YabA is a small protein from Bacillales that helps control the initiation of DNA replication. The site considered here runs along its N-terminal helix, a long strip of leucines and phenylalanines bordered by charged side chains.

Target sequence: MDKLELFKQFEQLEERLGIAFEHLGALKTELVRLLEENHQLTDENRQLREMLKQQASPETEHQEKKATPAIGEGHDNLARLYNEGFHICNIYYGHLRNEGDCLFCLSFLNK

The binder is a 70-residue minibinder with two helices, the first of which lies along that strip.

Starting sequence: SAEESEDEEIEEIIKQIIAEYKEIIEIFIELMELLIKMLESEDLDEEDREEFRKLFIQLIKLFIKFMAAQ

Modelled complex:
């Protein structure tokens, strides 16, 4: 039983833990980036399809516009929506949260 | 298709994230086991024992914080 060897093993495990935390952070960042890109492309496709539908039958279409009171800066508005119980991450944007805090939303707010 | 390729990329990253969570948990377990072994060592004086006890408490706090963030 060597006290120095036990301390050395502890330091090696501590270093492995630090590296693993860094890898996890990088993976989460890349996941968020990919999901944001995917959601943006999906929204653009949906908007284009809606525009094509509107051009096909302009007489039967009505525009529902909502006069939203403009409130301050974009980050503060997103934080308010999150506190009201909505997802603000690109993954679930606009859906009600069912299980408390969303890690993707909180990560988005802290960036 | 390009759509399926991107979905596969997202799925692969999710699998890597899950594997990294498992690795972190395994490392926490190994650290706790090592600290227990160090605390059970009869060659430690009281000063070293107190230092290891503090490290063990800090490790538990870090683990709880990590699990709560998931």
């Amino acid at each position: 039983m060597d006290k120095l060897e036990l301390f050395k093993q502890f330091e090696q495990l501590e270093e492995r833990l630090g590296i693993a935390f860094e890898h996890l952070g990088a993976l989460k960042t890349e996941l968020v980036r990919l999901l944001e890109e995917n959601h943006q492309l999906t929204d653009e496709n949906r908007q284009l399809r809606e525009m094509l539908k509107q051009q096909a039958s302009p007489e039967t279409e009505h525009q529902e516009k909502k006069a939203t009171p403009a409130i301050g800066e974009g980050h503060d508005n997103l934080a308010r929506l999150y506190n009201e119980g909505f997802h603000i991450c690109n993954i679930y944007y606009g859906h009600l949260r069912n299980e408390g805090d969303c890690l993707f939303c909180l990560s988005f707010l802290n960036k | 298709s390009a759509e399926e390729s991107e979905d596969e990329e997202i799925e692969e990253i999710i699998k890597q994230i899950i594997a990294e969570y498992k690795e972190i948990i395994e490392i926490f377990i190994e650290l706790m086991e090592l600290l227990i072994k160090m605390l059970e060592s009869e060659d430690l004086d009281e000063e070293d024992r107190e230092e290891f006890r503090k490290l063990f408490i800090q490790l538990i706090k870090l683990f709880i914080k990590f699990m709560a963030a998931q």

All structures and binding effects described here come from computation, not from measurement. Each design adds substitutions to the current lead, initially the starting sequence, and is compared with it. Substitutions always refer to the binder.

What happens when two leucines become methionines, in L31M/L55M?

Prediction: Computed binding goes up, and this becomes the current lead. In the first helix, binder M31 keeps the leucine's contacts with target F10 and L13 and also reaches E14. In the second, position 55 stays against target F10. Methionine's longer, flexible chain may fit this surface better, though neither substitution is tested alone.

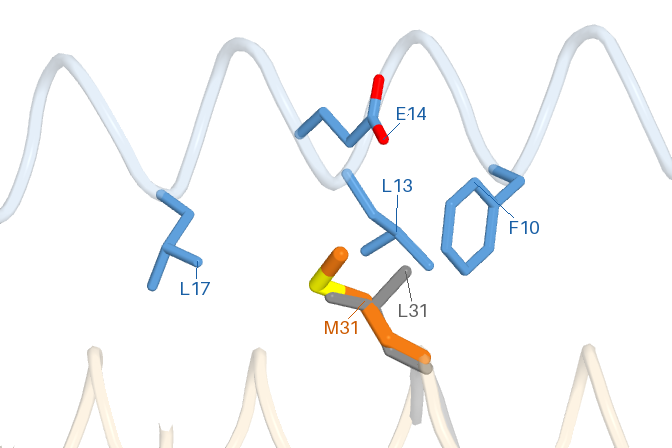
L31M beside target F10, L13, E14 and L17, with the old side chain in gray, the new one in orange and target residues in blue. Each close-up shows one of several predicted models, with close polar atoms joined by dashes; a bond that most other predictions lack is treated as absent in the text.

How does I27V/S41Q compare?

Prediction: Predicted affinity is essentially unchanged, so the lead stays. Valine touches target L13, R16 and L17 just as isoleucine does. In the binder's loop, glutamine only grazes target M1, where serine has no stable partner.

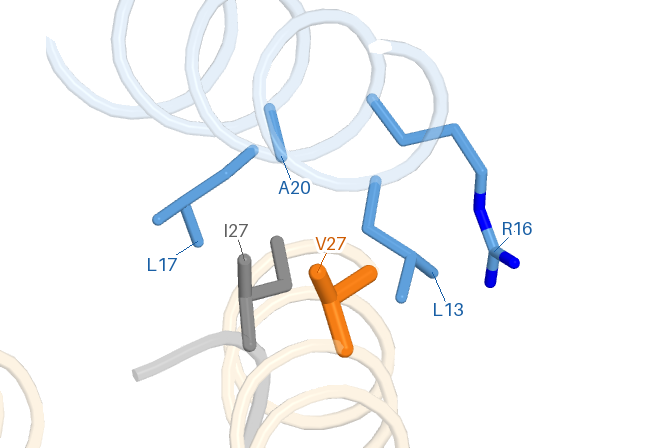
I27V among target L13, R16, L17 and A20.

What does I17V/L44M/M55W do?

Prediction: It scores far below the current lead. Binder I17 spans target L27, K28 and L31, whereas valine retains only L27. Tryptophan at 55 adds target F7 to F10, loop position 44 still brushes target K3, and the binder shifts. Lost packing at 17 and extra bulk at 55 could both contribute.

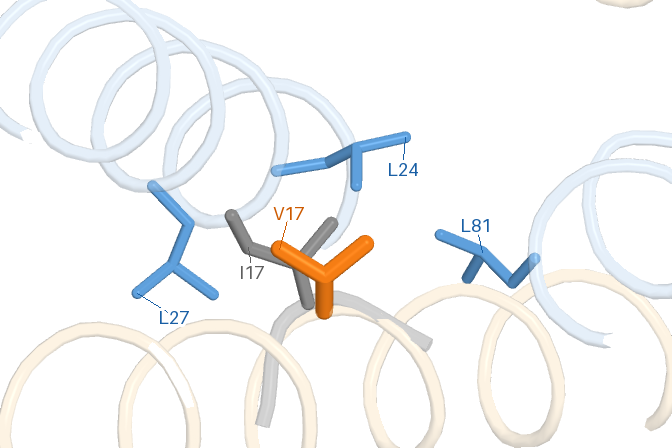
I17V near target L24, L27 and L81.

And I27E/M38Y/Q70L?

Prediction: The calculation strongly disfavors it. In the lead, binder I27 rests on target L13, R16 and L17, binder M38 meets target L6, and the terminal Q70 hydrogen-bonds to target K28. The variant cannot be placed reliably, so its contacts are unknown. A charge between two target leucines is one plausible cost.

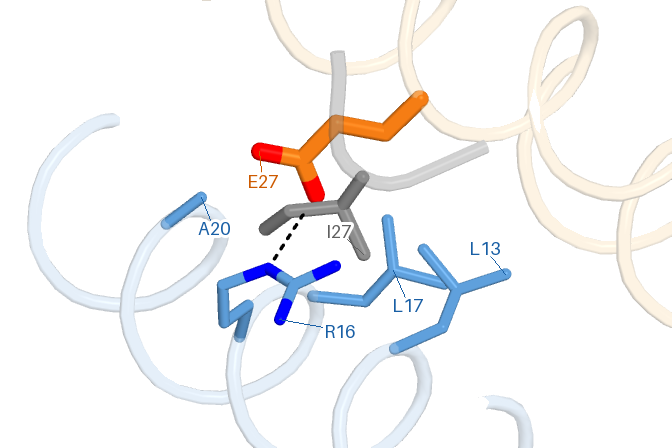
I27E with target L13, R16, L17 and A20.

What is the effect of E20V/I27V/D48E?

Prediction: Computed binding holds level, and the substitutions are not kept. Although the binder moves, both valines preserve their predecessors' contacts, including target A20, H23 and L24 for position 20. Glutamate at 48, in the second helix, maintains the salt bridge to target K3 and also lies against it.

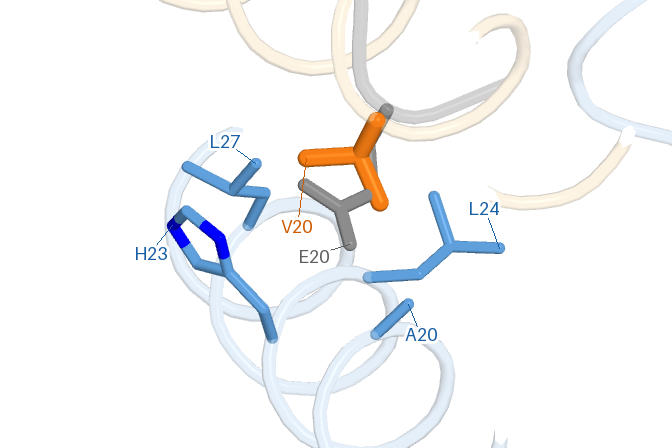
E20V facing target A20, H23, L24 and L27.

How does M31I/Q70Y fare?

Prediction: Predicted affinity is much lower. Isoleucine at 31 holds target F10 and L13 but loses E14, while tyrosine at 70 trades the hydrogen bond to target K28 for packing against L24 and K28. The shorter, branched isoleucine may fit poorly, but the tyrosine could share responsibility.

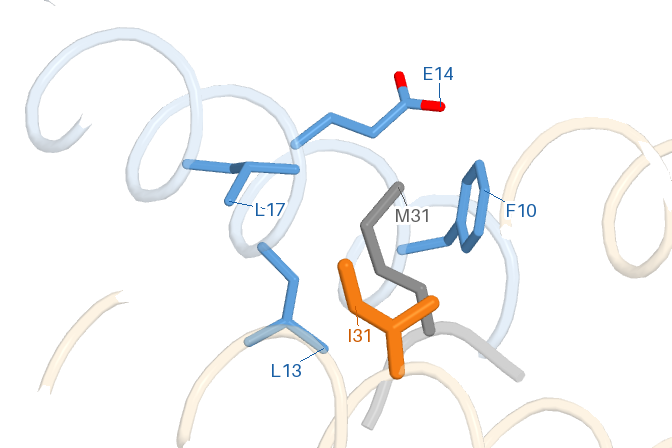
M31I beside target F10, L13, E14 and L17.

What about I17V/L34F?

Prediction: The pair is computed to be unfavorable. Valine at 17 again gives up target K28 and L31. Phenylalanine at 34, farther along the first helix, meets target L6, Q9 and F10 as leucine does, but binder I27 and E30 lose target L13, perhaps because the ring disturbs nearby packing.

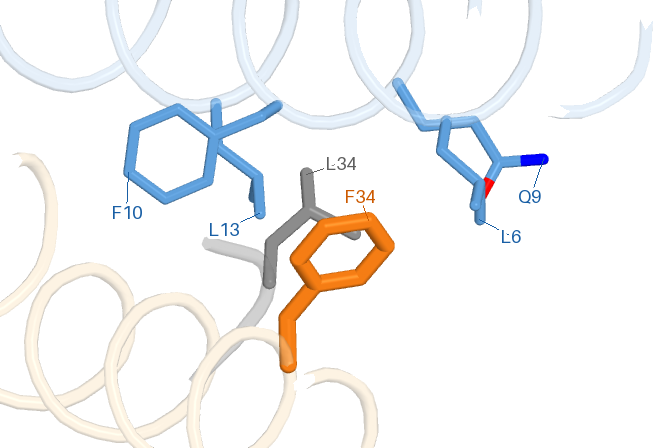
L34F among target L6, Q9, F10 and L13.

Where does E20A/L34V/S41M land?

Prediction: It scores above the current lead and replaces it. Alanine at 20 keeps only target L24, and valine at 34 keeps target L6 and F10 but drops Q9. Methionine gives loop position 41 new contacts with target K3 and L6. Binder K37 also gains target L6, while binder E23 loses its salt bridge to target R16. Smaller helix side chains and a longer loop residue may help the binder settle, though their effects cannot be separated.

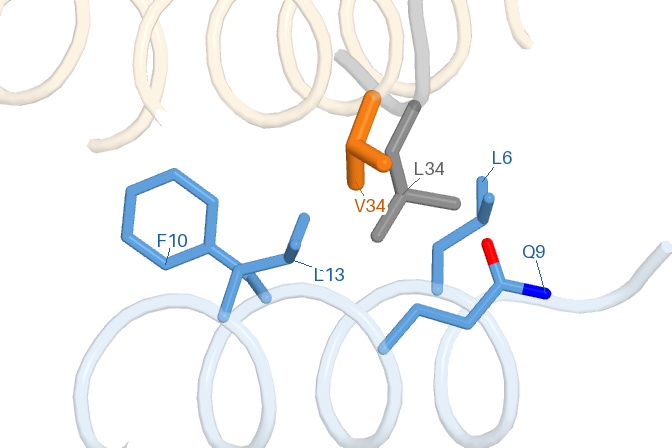
L34V among target L6, Q9, F10 and L13.

What follows from E9N/V34Y/L62W?

Prediction: Computed binding goes down. Asparagine at 9 removes a negative charge near target E30 but nearly loses target L34. Tyrosine at 34 leaves target F10 and spreads over M1, L6, Q9 and L13. Tryptophan at 62 turns a glancing contact with target L17 into packing on L17 and F21. The binder shifts and its F28 loses those same two residues, suggesting that the large rings displace existing contacts.

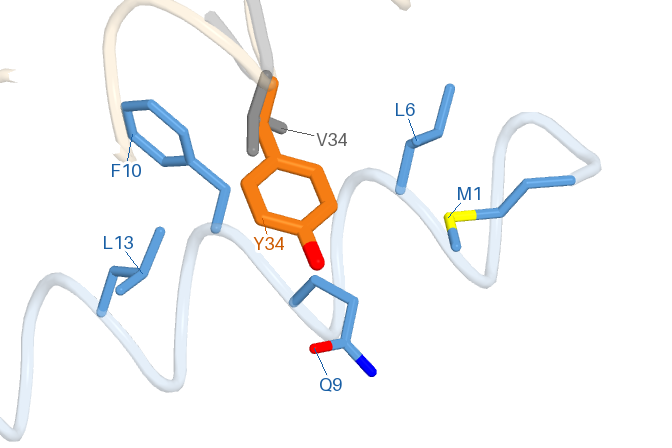
V34Y with target M1, L6, Q9, F10 and L13.

What does Y21I/Q70N bring?

Prediction: It scores about even with the lead, which stays. Isoleucine at 21 still meets target L24 but lacks tyrosine's hydrogen bond to target K28. Position 70, previously just skimming target L103, now bonds to that lysine and may compensate.

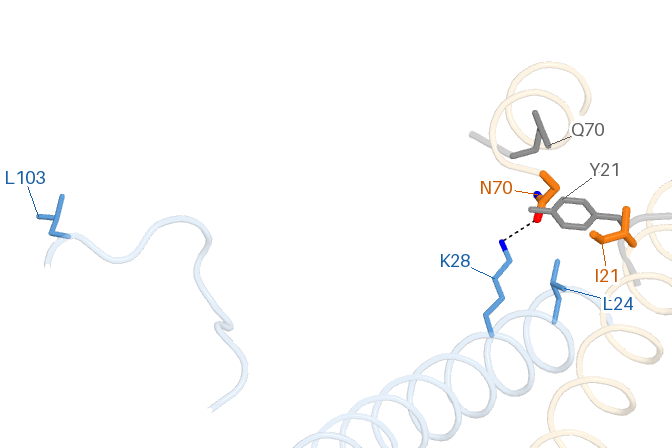
Y21I and Q70N near target L24, K28 and L103.

How about E30Q/Q70N?

Prediction: The calculation shows no clear preference, so neither is kept. Glutamine at 30 stays on target L13 but gives up the salt bridge to R16. The binder shifts, its N70 bonds to target K28, and its Y21 loses target L24 and K28. The salt bridge appears dispensable in this combination.

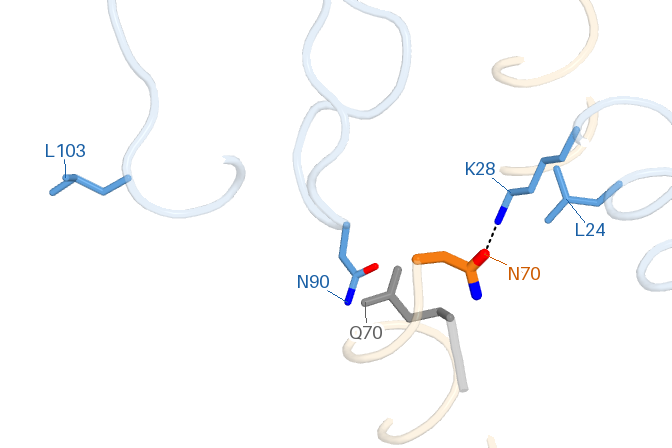
Q70N near target L24, K28, N90 and L103.

What happens with E6L/M38L?

Prediction: The pair is favored by the calculation and becomes the current lead. Binder E6 sits near the like charge of target E37, whereas leucine nestles against target L34, E37 and N38. At the helix's other end, leucine at 38 keeps target L6 and F7 and adds K3. Exchanging repulsion for packing is a likely benefit, although either substitution could contribute.

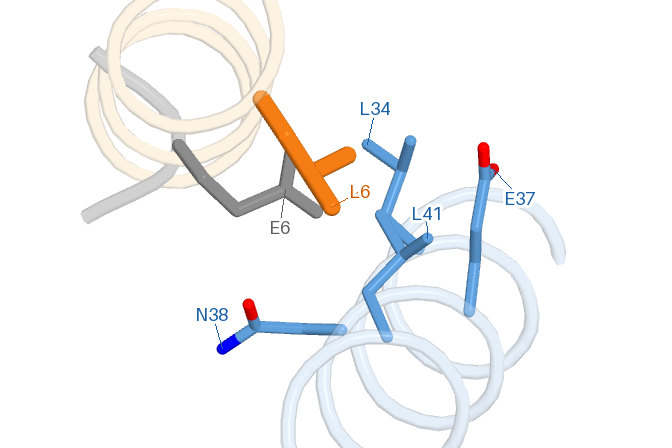
E6L beside target L34, E37, N38 and L41.

How does I17F/L44E/L62R compare?

Prediction: Predicted affinity is lower. Phenylalanine at 17 abandons target L27, K28 and L31 for L24, which binder A20 and Y21 no longer touch. Glutamate at 44 loses target K3. Arginine at 62 swaps packing on target E14 and L17 for a salt bridge to E14, apparently too little to offset the losses.

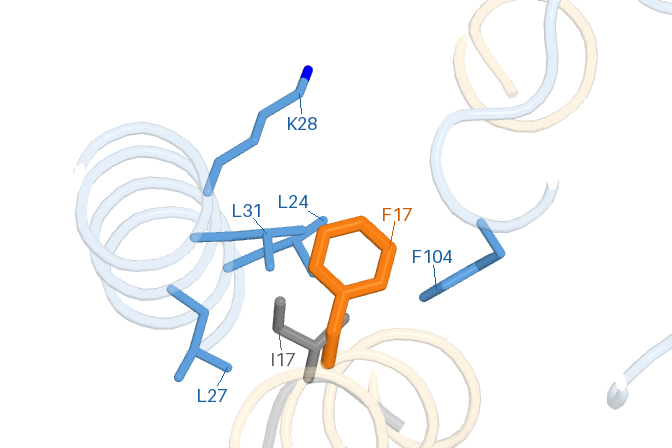
I17F with target L24, L27, K28 and L31.

What is the result of A20K/Q70N?

Prediction: It scores below the lead. Lysine at 20 extends beyond target L24 to A20 and H23, hydrogen-bonding to the histidine, while position 70 loses its bond to target K28. Packing also thins elsewhere, which may outweigh the lysine's added contacts.

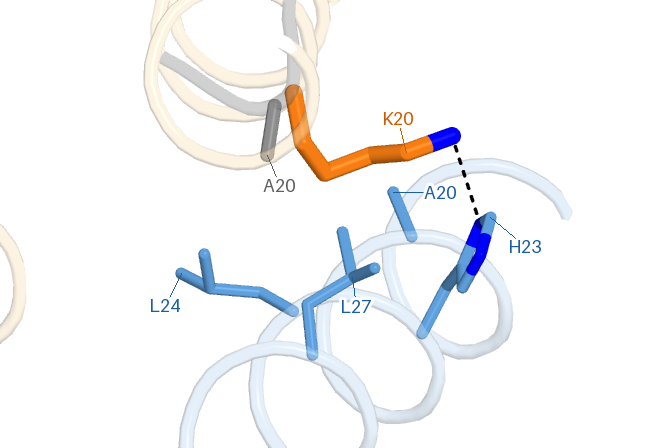
A20K facing target A20, H23, L24 and L27.

And K22E/Q70N?

Prediction: This combination is computed to be unfavorable. Position 22, in the first helix, has no lasting target contact with either side chain, and asparagine at 70 preserves the bond to target K28. Some packing changes elsewhere, but the contacts offer no clear explanation.

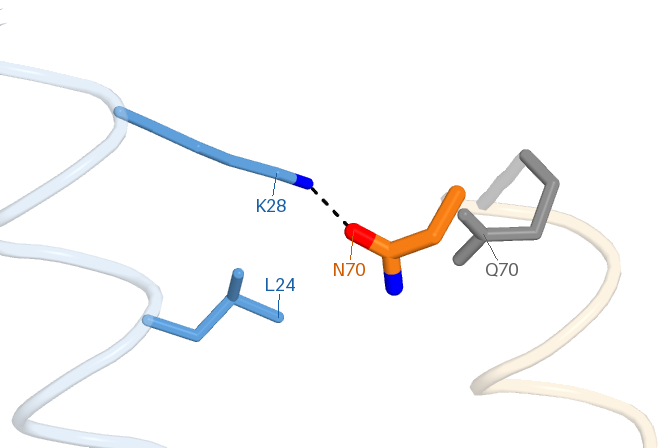
Q70N beside target L24 and K28.

What does Y21F/L59Q do?

Prediction: Computed binding goes down. Without tyrosine's hydroxyl, position 21 cannot hydrogen-bond to target K28, and its ring leaves target L24 and K28 for N90. Glutamine at 59, in the second helix, engages target F10 more than leucine does, though its polar amide may suit that surface poorly.

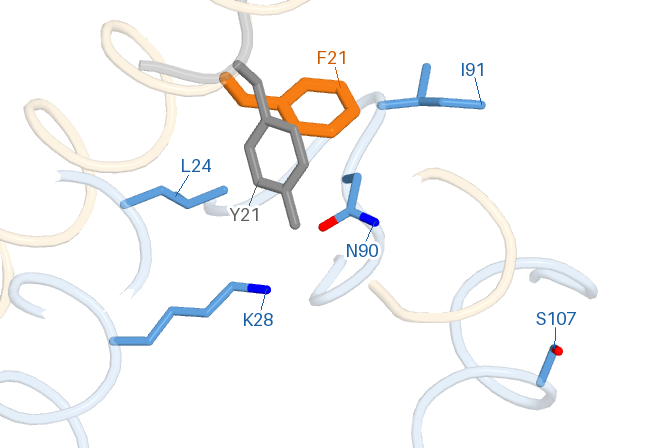
Y21F near target L24, K28, N90 and I91.

Where does E9F/K65I land?

Prediction: It is disfavored by the calculation. Phenylalanine at 9 touches target L34 as glutamate does, and position 65, in the second helix, remains off the interface. Neither gains a partner. Binder D43 loses a backbone hydrogen bond to target K3, among other changes, but the cause is uncertain.

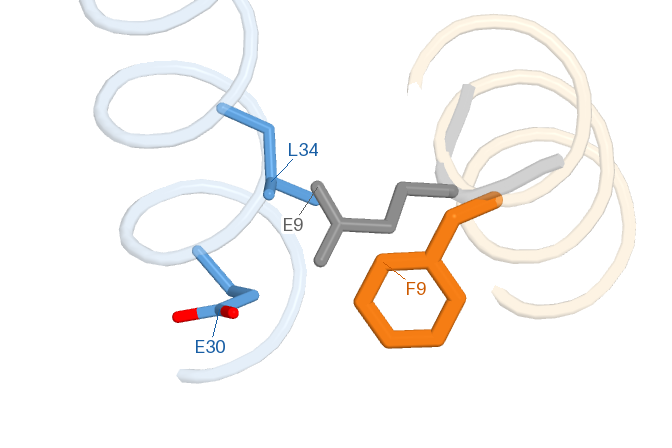
E9F beside target E30 and L34.

How does K37F/K65Y fare?

Prediction: Its predicted affinity is lower than the lead's. Phenylalanine at 37 simply inherits lysine's contact with target L6, and tyrosine at 65 finds no stable partner. Binder I24 loses target L17 and binder L38 loses target F7, but these changes recur with unrelated substitutions and say little about this pair.

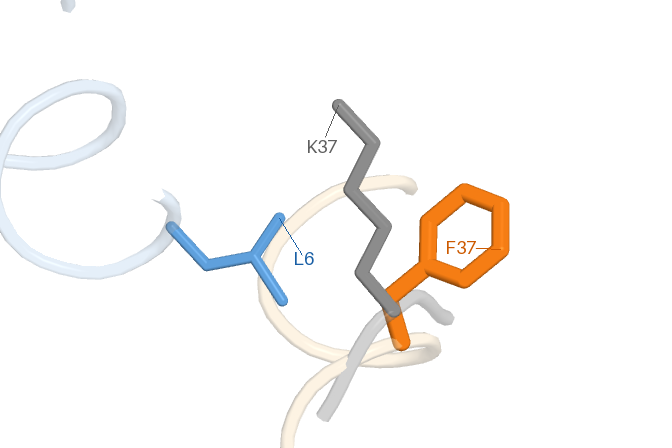
K37F beside target L6.

The best design overall carries E6L/E20A/L31M/L34V/M38L/S41M/L55M. Its computed binding is far above that of the starting sequence, and its interface is predicted with confidence.

Final sequence: SAEESLDEEIEEIIKQIIAAYKEIIEIFIEMMEVLIKLLEMEDLDEEDREEFRKMFIQLIKLFIKFMAAQ

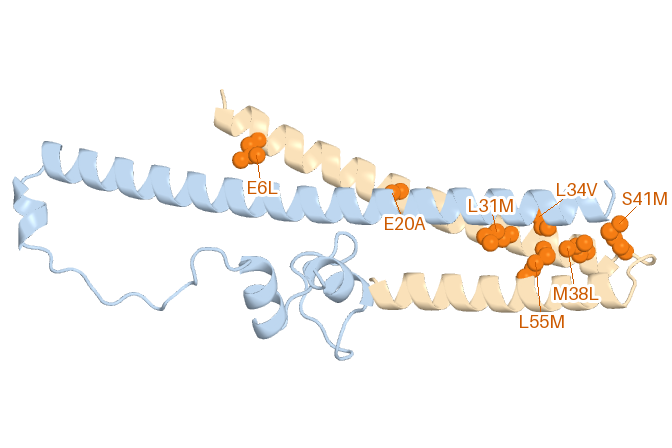
The final complex, with the target in pale blue, the binder in pale orange and side chains that differ from the start as orange spheres.

Against this site, the predictions favor a long, mostly nonpolar helical face. Binder L6, I10, I13, I14 and I17 cover the target from L27 to N38. Binder I24, I27 and F28 hold the middle, around target L17 and F21. Binder M31, V34, L35, L38 and M55 gather around target L6, F7 and F10, with M41 extending the interface to target D2 and K3.

Because the substitutions come in groups, preferences at single positions are inferences. The favored combinations have leucine at binder positions 6 and 38, isoleucine at 17, small side chains at 20 and 34, and flexible methionines at 31, 41 and 55. Along the edges, they keep hydrogen-bonding partners for target K28 at binder positions 21 and 70, and an acidic residue at 48 for target K3.

The predictions disfavor designs with valine or phenylalanine at binder position 17, lysine at 20, glutamate at 27, isoleucine at 31, or aromatic rings at 34, 38 or 55. Designs that swap charged residues for hydrophobic ones without reaching new target residues also score lower. What the calculation appears to reward is side chains sized to follow the target's helix without displacing their neighbors.